The target is an acyl carrier protein from Rhodobacterales: MSSIATITTSIAKVRSDLDPEWLEPDTRMRADLGLTSIDLLNVLALVTQSIGKKIMYEPLLLPEGKPRAELTIGELAAFVDDNLDAAEPDVVAM

The starting binder is a 113-residue nanobody: QVQLQESGGGLVQPGGSLRLSCAASGTPLSLYILGWYRQAPGKERELVASIFLSGRTKYAESVEGRFTISRDNVKNTLYLQMNSLKPEDTAMYYCRDISSGSWGQGTQVTVSS

Backbone model:
């Protein structure tokens, strides 16, 4: 499952009325979907759970210590992909 | 709690047009992510068109280019303009706050020669 699909599925779990098919990389989490900060944290927790690897979201959410005003699905997906490839080498886990 | 009432359905020939209305009371529609859904006999409800809080719109592939969702915040009304109607568009149409758990009665659209 791609990072986009994982994220849209996780959004649909937090907002069960939202069809993942309608969520696109350029969809804005606050402006388009009205996700609160708590909603976003729940989405990130579900993404982490689905992936099974720890991801440090602070650089995404607080770039240089300052809260982001907005986040798109595509930006989250790119961050997840970068952190899967660069920060945690694949190790066969039990 | 927002209350939504659909209207504007009817019988129309293929190639024809209809405009559905969804009147809201209680709260401004601008506060909600809104959608039009449809349900044909024997099928599950499907999201046909949506309008996000920002005003961005999105459509099912089957209706893109033919249907237009819009919101009039002064009249507190959501619209679905349906052009170039096909028999496949025959369904009960519902408007809804996408996060809501309840469905209204809907308005029937029948496209028949």
């Amino acid at each position: 499952m791609s990072s986009i699909a994982t994220i849209t599925t996780s959004i649909a779990k937090v907002r069960s009325d939202l069809d993942p098919e309608w969520l696109e990389p350029d969809t804005r989490m606050r402006a388009d979907l009205g996700l609160t900060s708590i909603d976003l944290l729940n989405v990130l927790a579900l993404v982490t759970q689905s992936i099974g690897k720890k991801i440090m979201y602070e650089p995404l959410l607080l770039p240089e210590g300052k809260p982001r005003a907005e986040l798109t699905i595509g930006e989250l997906a790119a961050f997840v992909d970068d952190n899967l490839d660069a920060a945690e080498p694949d190790v066969v886990a039990m | 709690q927002v209350q939504l009432q659909e209207s504007g359905g009817g019988l129309v020939q293929p190639g024809g047009s209809l405009r559905l209305s969804c009147a809201a009371s209680g709260t401004p529609l601008s506060l909600y992510i809104l959608g039009w859904y449809r349900q044909a006999p024997g099928k599950e409800r499907e999201l046909v068109a949506s309008i996000f809080l920002s005003g961005r719109t999105k459509y099912a592939e089957s209706v893109e280019g033919r249907f237009t969702i819009s919101r009039d915040n002064v009249k507190n009304t959501l619209y679905l303009q349906m052009n170039s109607l096909k028999p496949e568009d025959t369904a009960m149409y519902y408007c809804r706050d996408i996060s809501s758990g309840s469905w209204g009665q809907g308005t029937q659209v029948t496209v028949s020669s």

The site is an acidic stretch of short helices and loops, roughly Asp17 to Gly34 of the target. The binder's CDR2 lies against target Ala31, Asp32 and Leu33, its framework covers target Trp22, and its CDR3 reaches target Leu18. Numbering is sequential along each chain and follows no antibody scheme. All structures here are models, so every effect on binding is a prediction rather than a measurement.

Introduced into this binder, Phe52Leu is a predicted setback for binding. Phe52, in CDR2, rests on target Asp32 and Leu33, and with leucine the binder finds no reliable pose. A smaller, branched side chain probably covers that patch less well than a ring.

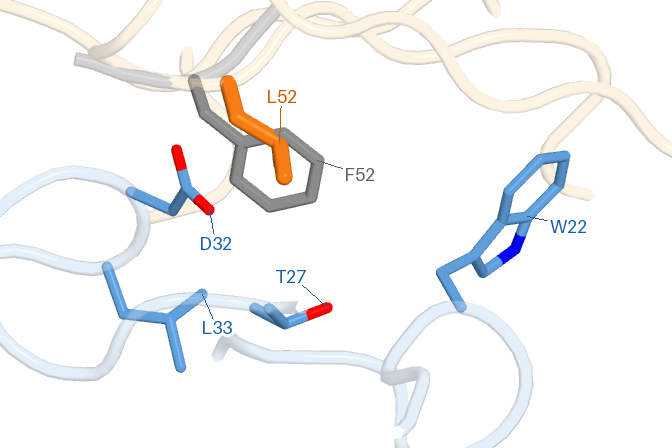
Phe52Leu, with the old side chain gray, the new one orange, and target Trp22, Thr27, Asp32 and Leu33 blue. Here and below, any dashes link polar atoms that lie close in one sampled model; the text follows the consensus of the predictions, so the two can differ.

Leu53Gln is a loss for modeled binding. Leu53 lies against target Asp32, with a hydrogen bond between their backbones, and the variant cannot be placed with confidence. Glutamine could make the same backbone bond, which suggests that the nonpolar side chain matters.

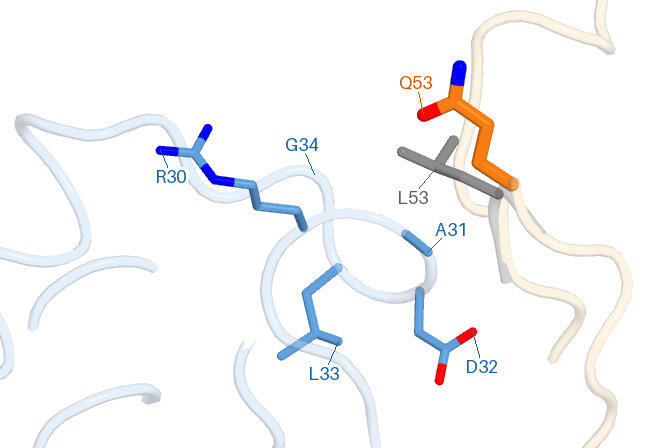
Leu53Gln laid onto the parent pose, near target Ala31, Asp32 and Leu33.

As for Ser100Val, it leaves predicted affinity about as it is. This CDR3 serine only grazes target Asp17, and valine makes no lasting contact. Small rearrangements around target Trp22 and Arg28 bring no net benefit, so the parent sequence stays.

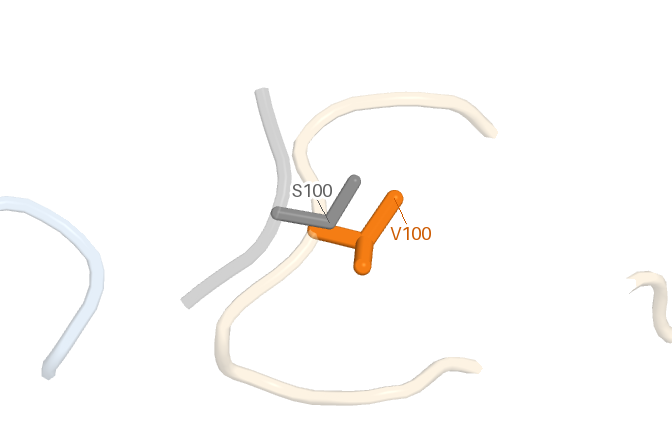
Ser100Val, with no target residue close enough to draw.

In this binder, Lys58Trp is a computed setback. Lys58, in CDR2, leans on target Trp22 and forms a salt bridge with target Glu24. The variant has no dependable pose, plausibly because the indole removes the charge while adding bulk.

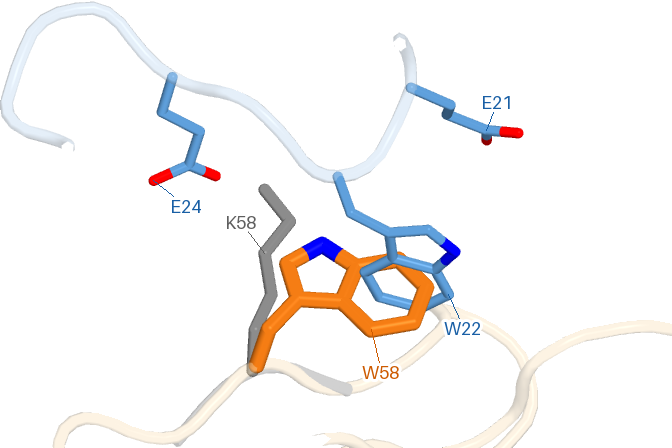
Lys58Trp laid onto the parent pose, near target Glu21, Trp22 and Glu24.

Ser54Arg is a predicted loss for binding. Ser54 tucks against target Ala31 and Asp32, hydrogen-bonding to the first through the backbone and also to the second. Arginine leaves the docking uncertain and may simply be too long for this snug spot.

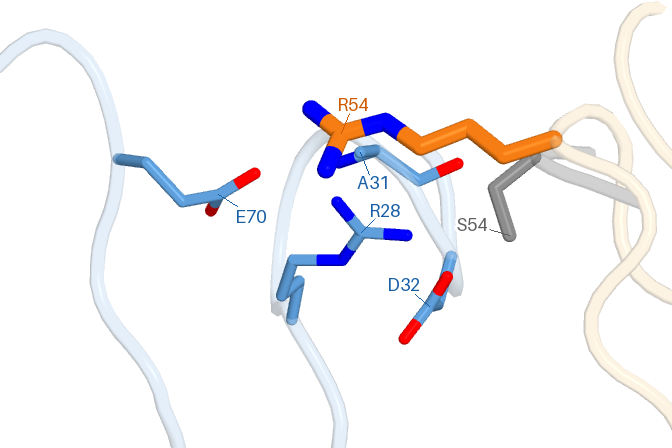
Ser54Arg laid onto the parent pose, near target Arg28, Ala31 and Asp32.

With Lys58Arg, expected affinity is essentially unchanged. Arginine keeps the contacts with target Trp22 and Glu24 and extends a salt bridge to target Asp26. Either positive side chain seems to serve, and the parent sequence keeps lysine.

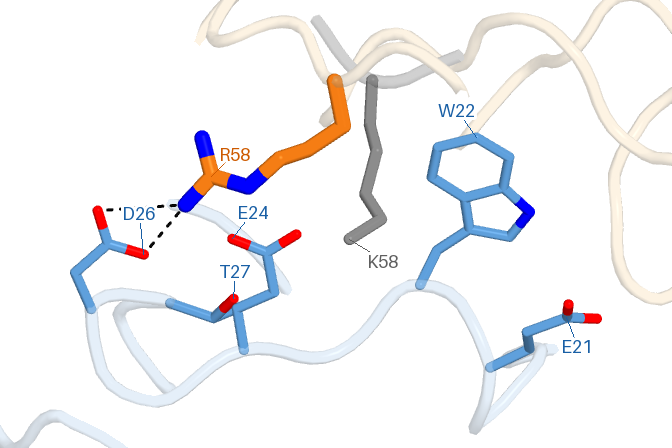
Lys58Arg beside target Trp22, Glu24 and Asp26.

Introduced together, Lys58Arg/Ile98Leu is a neutral change for predicted binding. Arg58 again pairs with target Glu24 and Asp26, while CDR3 position 98 gives up its packing on target Leu18 and merely brushes Asp17. The Leu18 contact looks dispensable, and neither mutation is kept.

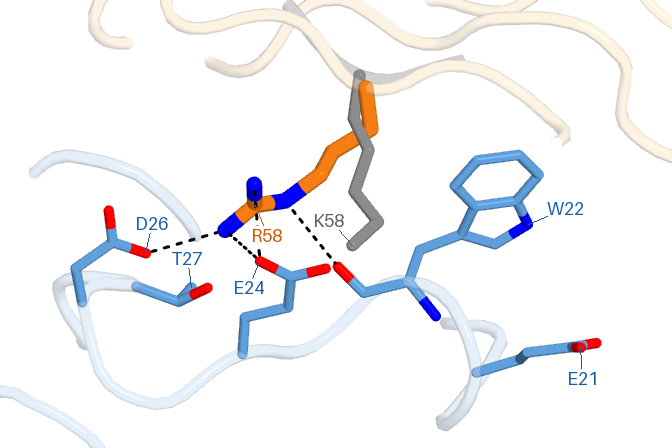
Lys58Arg in the double variant, beside target Trp22, Glu24 and Asp26.

Arg56Tyr is a loss for computed binding. Although close to the like charge of target Arg28, the binder's Arg56 forms salt bridges with target Asp26 and Asp32. Tyrosine gives no convincing pose, so those attractions probably outweigh the repulsion.

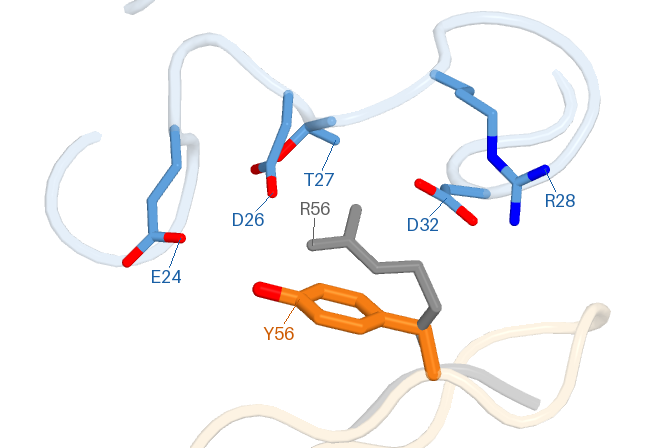
Arg56Tyr laid onto the parent pose, near target Asp26, Arg28 and Asp32.

As for Ser50Tyr/Phe52Tyr, it improves predicted affinity and becomes the parent sequence. Ser50 has no stable contact, whereas Tyr50 packs against target Trp22 and hydrogen-bonds to target Glu24 and the Glu21 backbone. Tyr52 retains the ring's packing and adds hydrogen bonds to target Thr27 and the Trp22 backbone. The pose also shifts, bringing binder Ile33 onto target Trp22, binder Tyr37 to target Asp19, and binder Lys58 away from Trp22 toward target Asp26. Because the mutations arrive together, neither can take the credit alone.

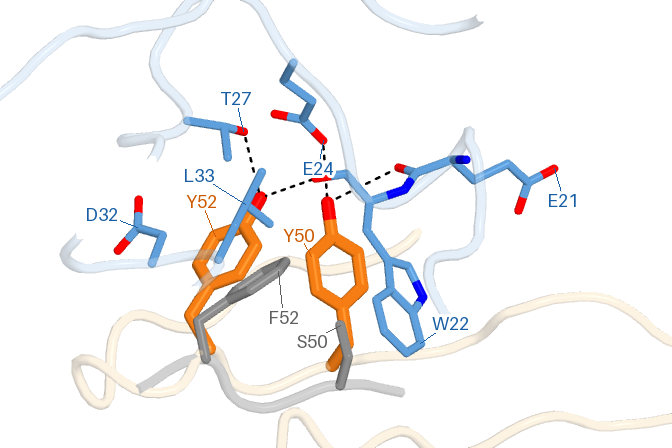
Ser50Tyr/Phe52Tyr among target Glu21, Trp22, Glu24, Thr27, Asp32 and Leu33.

Introduced into this new parent, Ser54Lys is a large predicted setback. The serine now hydrogen-bonds to target Arg28 as well as Asp32, and with lysine no reliable pose emerges. A long cation probably crowds this site and repels Arg28.

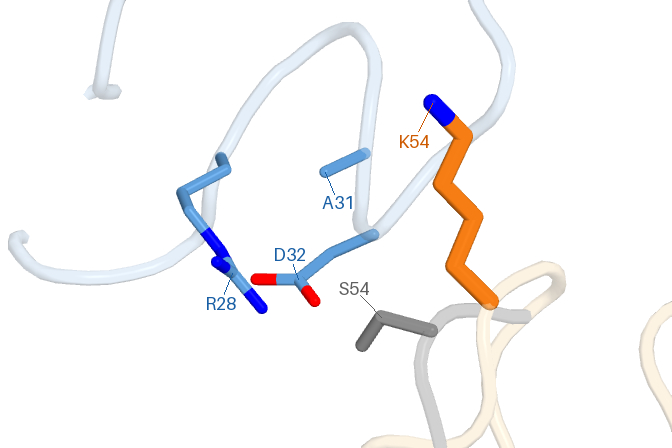
Ser54Lys beside target Arg28, Ala31 and Asp32.

Tyr52Lys/Arg56Tyr is a severe loss for modeled binding. It removes both the ring lying on target Thr27, Asp32 and Leu33 and the charge paired with target Asp26 and Asp32, leaving the binder's placement uncertain. Arg56Tyr is unfavorable alone in the starting binder, but the share due to Lys52 is unknown.

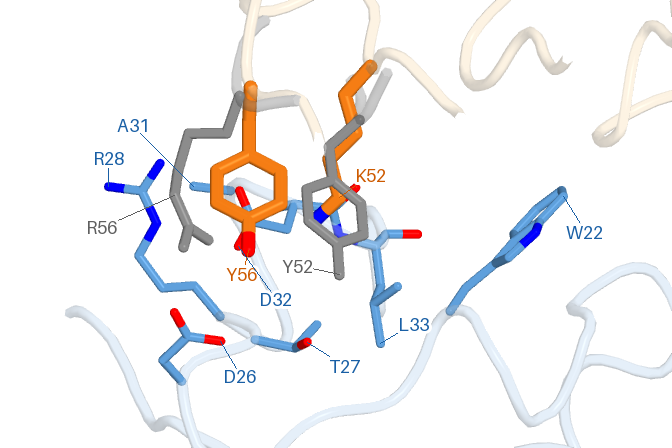
Tyr52Lys/Arg56Tyr laid onto the parent pose, near target Asp26, Thr27, Asp32 and Leu33.

With Ser54Thr, predicted affinity falls sharply. Threonine still offers a hydroxyl for target Arg28 and Asp32, yet the variant has no trustworthy pose. Its extra methyl group may not fit, or β-branching may strain the CDR2 turn.

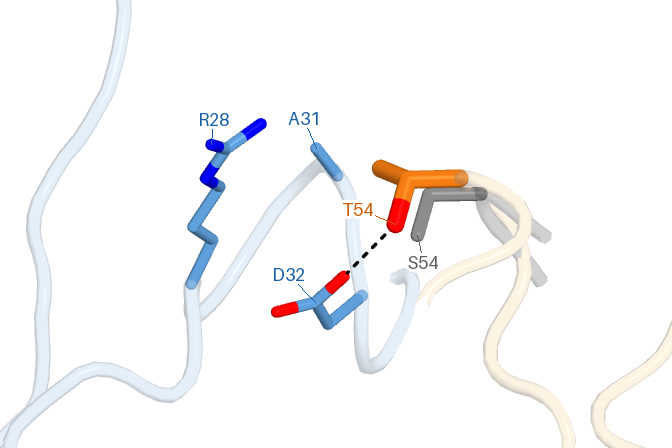
Ser54Thr beside target Arg28, Ala31 and Asp32.

Introduced into the parent sequence, Tyr50Phe is a large improvement for predicted binding and is carried forward. The ring stays on target Trp22, while the hydrogen bonds to target Glu21 and Glu24 disappear. The contacts alone do not explain the gain. Perhaps burying the hydroxyl costs more in lost hydration than its bonds repay.

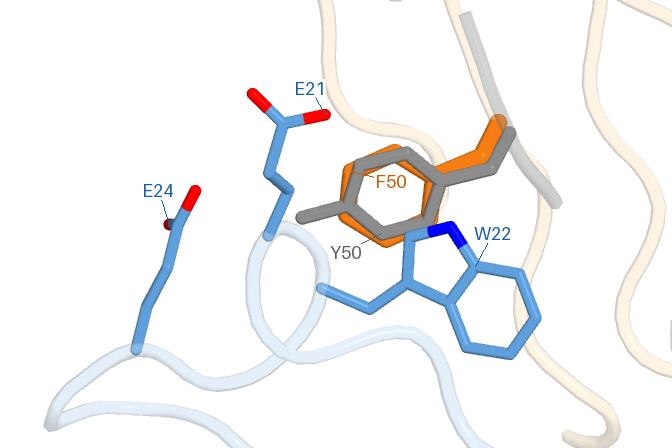
Tyr50Phe beside target Glu21, Trp22 and Glu24.

Ile98Gly is a gain for computed binding and joins the parent sequence. In the current pose Ile98 sits against target Trp22, whereas glycine only skims Trp22 and Asp17. No new contact accounts for this, though losing bulk may let CDR3 settle more comfortably.

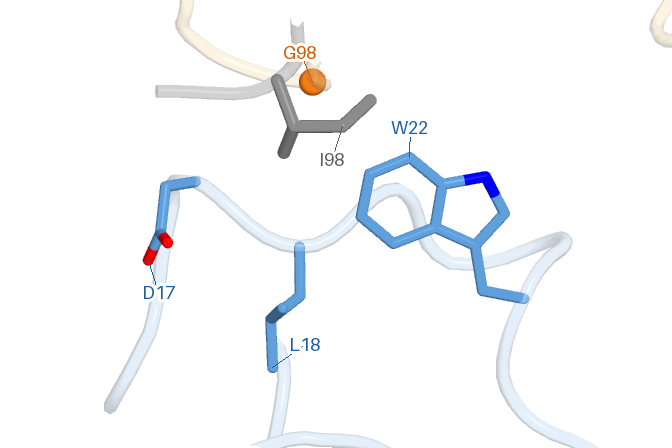
Ile98Gly beside target Asp17, Leu18 and Trp22.

As for Gly98Pro, it leaves expected affinity about the same, so glycine stays. Proline hardly reaches target Asp17, and binder Arg96 picks up a salt bridge with target Asp19. Since rigid proline does as well, flexibility is unlikely to be glycine's advantage.

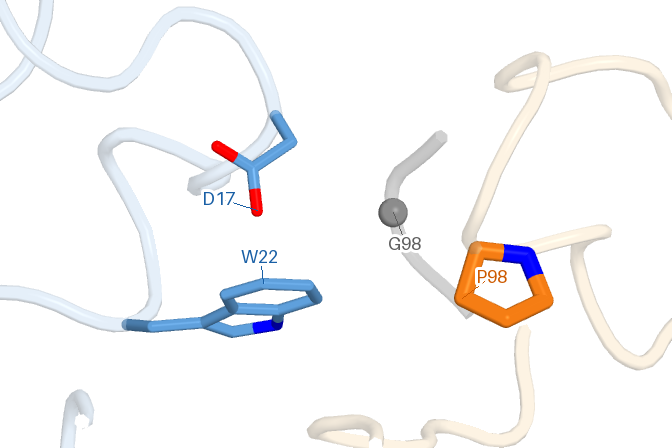
Gly98Pro beside target Asp17 and Trp22.

Introduced together, Tyr52Phe/Ser54Ala is a major setback for predicted binding. Each mutation deletes a hydroxyl. Phe52 still covers target Thr27, Asp32 and Leu33 but loses the hydrogen bonds to Thr27 and the Trp22 backbone. Ala54 keeps the backbone bond to target Ala31 but loses those to Arg28 and Asp32. Binder Arg56 and Lys58 also shed some packing. The hydroxyls appear important, although their contributions cannot be separated here.

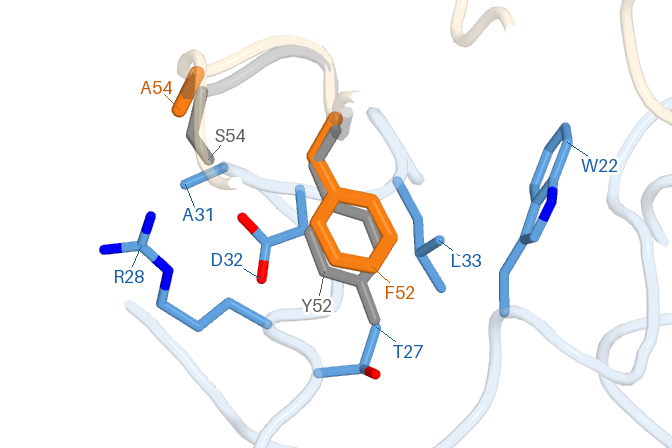
Tyr52Phe/Ser54Ala among target Trp22, Thr27, Arg28, Ala31 and Asp32.

Phe50Glu is a large loss for modeled binding. The ring against target Trp22 is gone, and the binder no longer docks convincingly. A carboxylate is probably also unwelcome beside target Glu21 and Glu24.

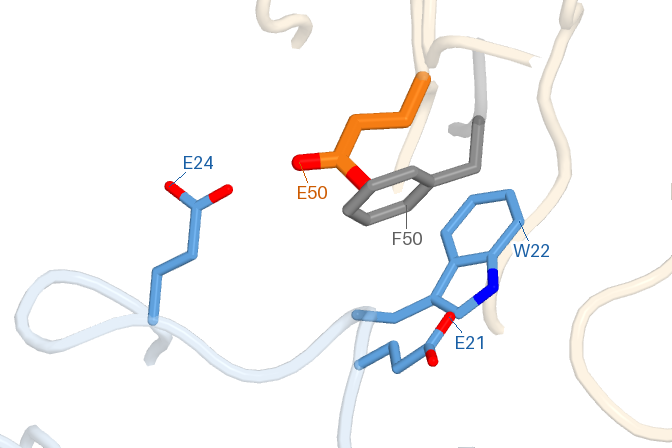
Phe50Glu beside target Glu21, Trp22 and Glu24.

The best design carries Ser50Phe/Phe52Tyr/Ile98Gly, has a confidently modeled interface, and is predicted to bind far better than the start: QVQLQESGGGLVQPGGSLRLSCAASGTPLSLYILGWYRQAPGKERELVAFIYLSGRTKYAESVEGRFTISRDNVKNTLYLQMNSLKPEDTAMYYCRDGSSGSWGQGTQVTVSS

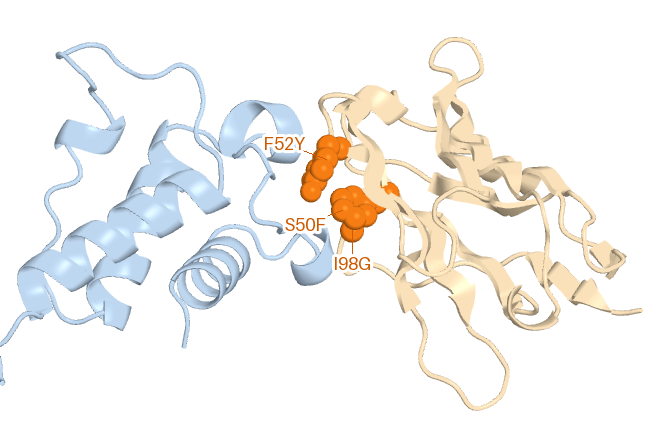
The final complex, with the target pale blue, the binder pale orange, and side chains that differ from the start as orange spheres.

Against this target, the predictions favor an interface carried by the binder's CDR2. Position 50 does best with phenylalanine against target Trp22. Position 52 suits tyrosine, whose ring covers target Asp32 and Leu33 while its hydroxyl reaches Thr27 and the Trp22 backbone. Binder Leu53 and Ser54 hold the target backbone at Asp32 and Ala31, with serine preferred to every replacement tried. Arginine at 56 and lysine or arginine at 58 complement target Glu24, Asp26 and Asp32. Binder Ile33, Tyr37 and Leu47 support this core, while CDR3 makes little contact and does well with glycine or proline at 98.

The models argue against anything larger than serine at 54, leucine at 52, glutamine at 53, an acid at 50, and aromatic rings in place of the charges at 56 and 58. They also give no automatic reward for extra polar contacts: an added salt bridge at 58 changes little, and the ring at 50 fares better without its hydroxyl.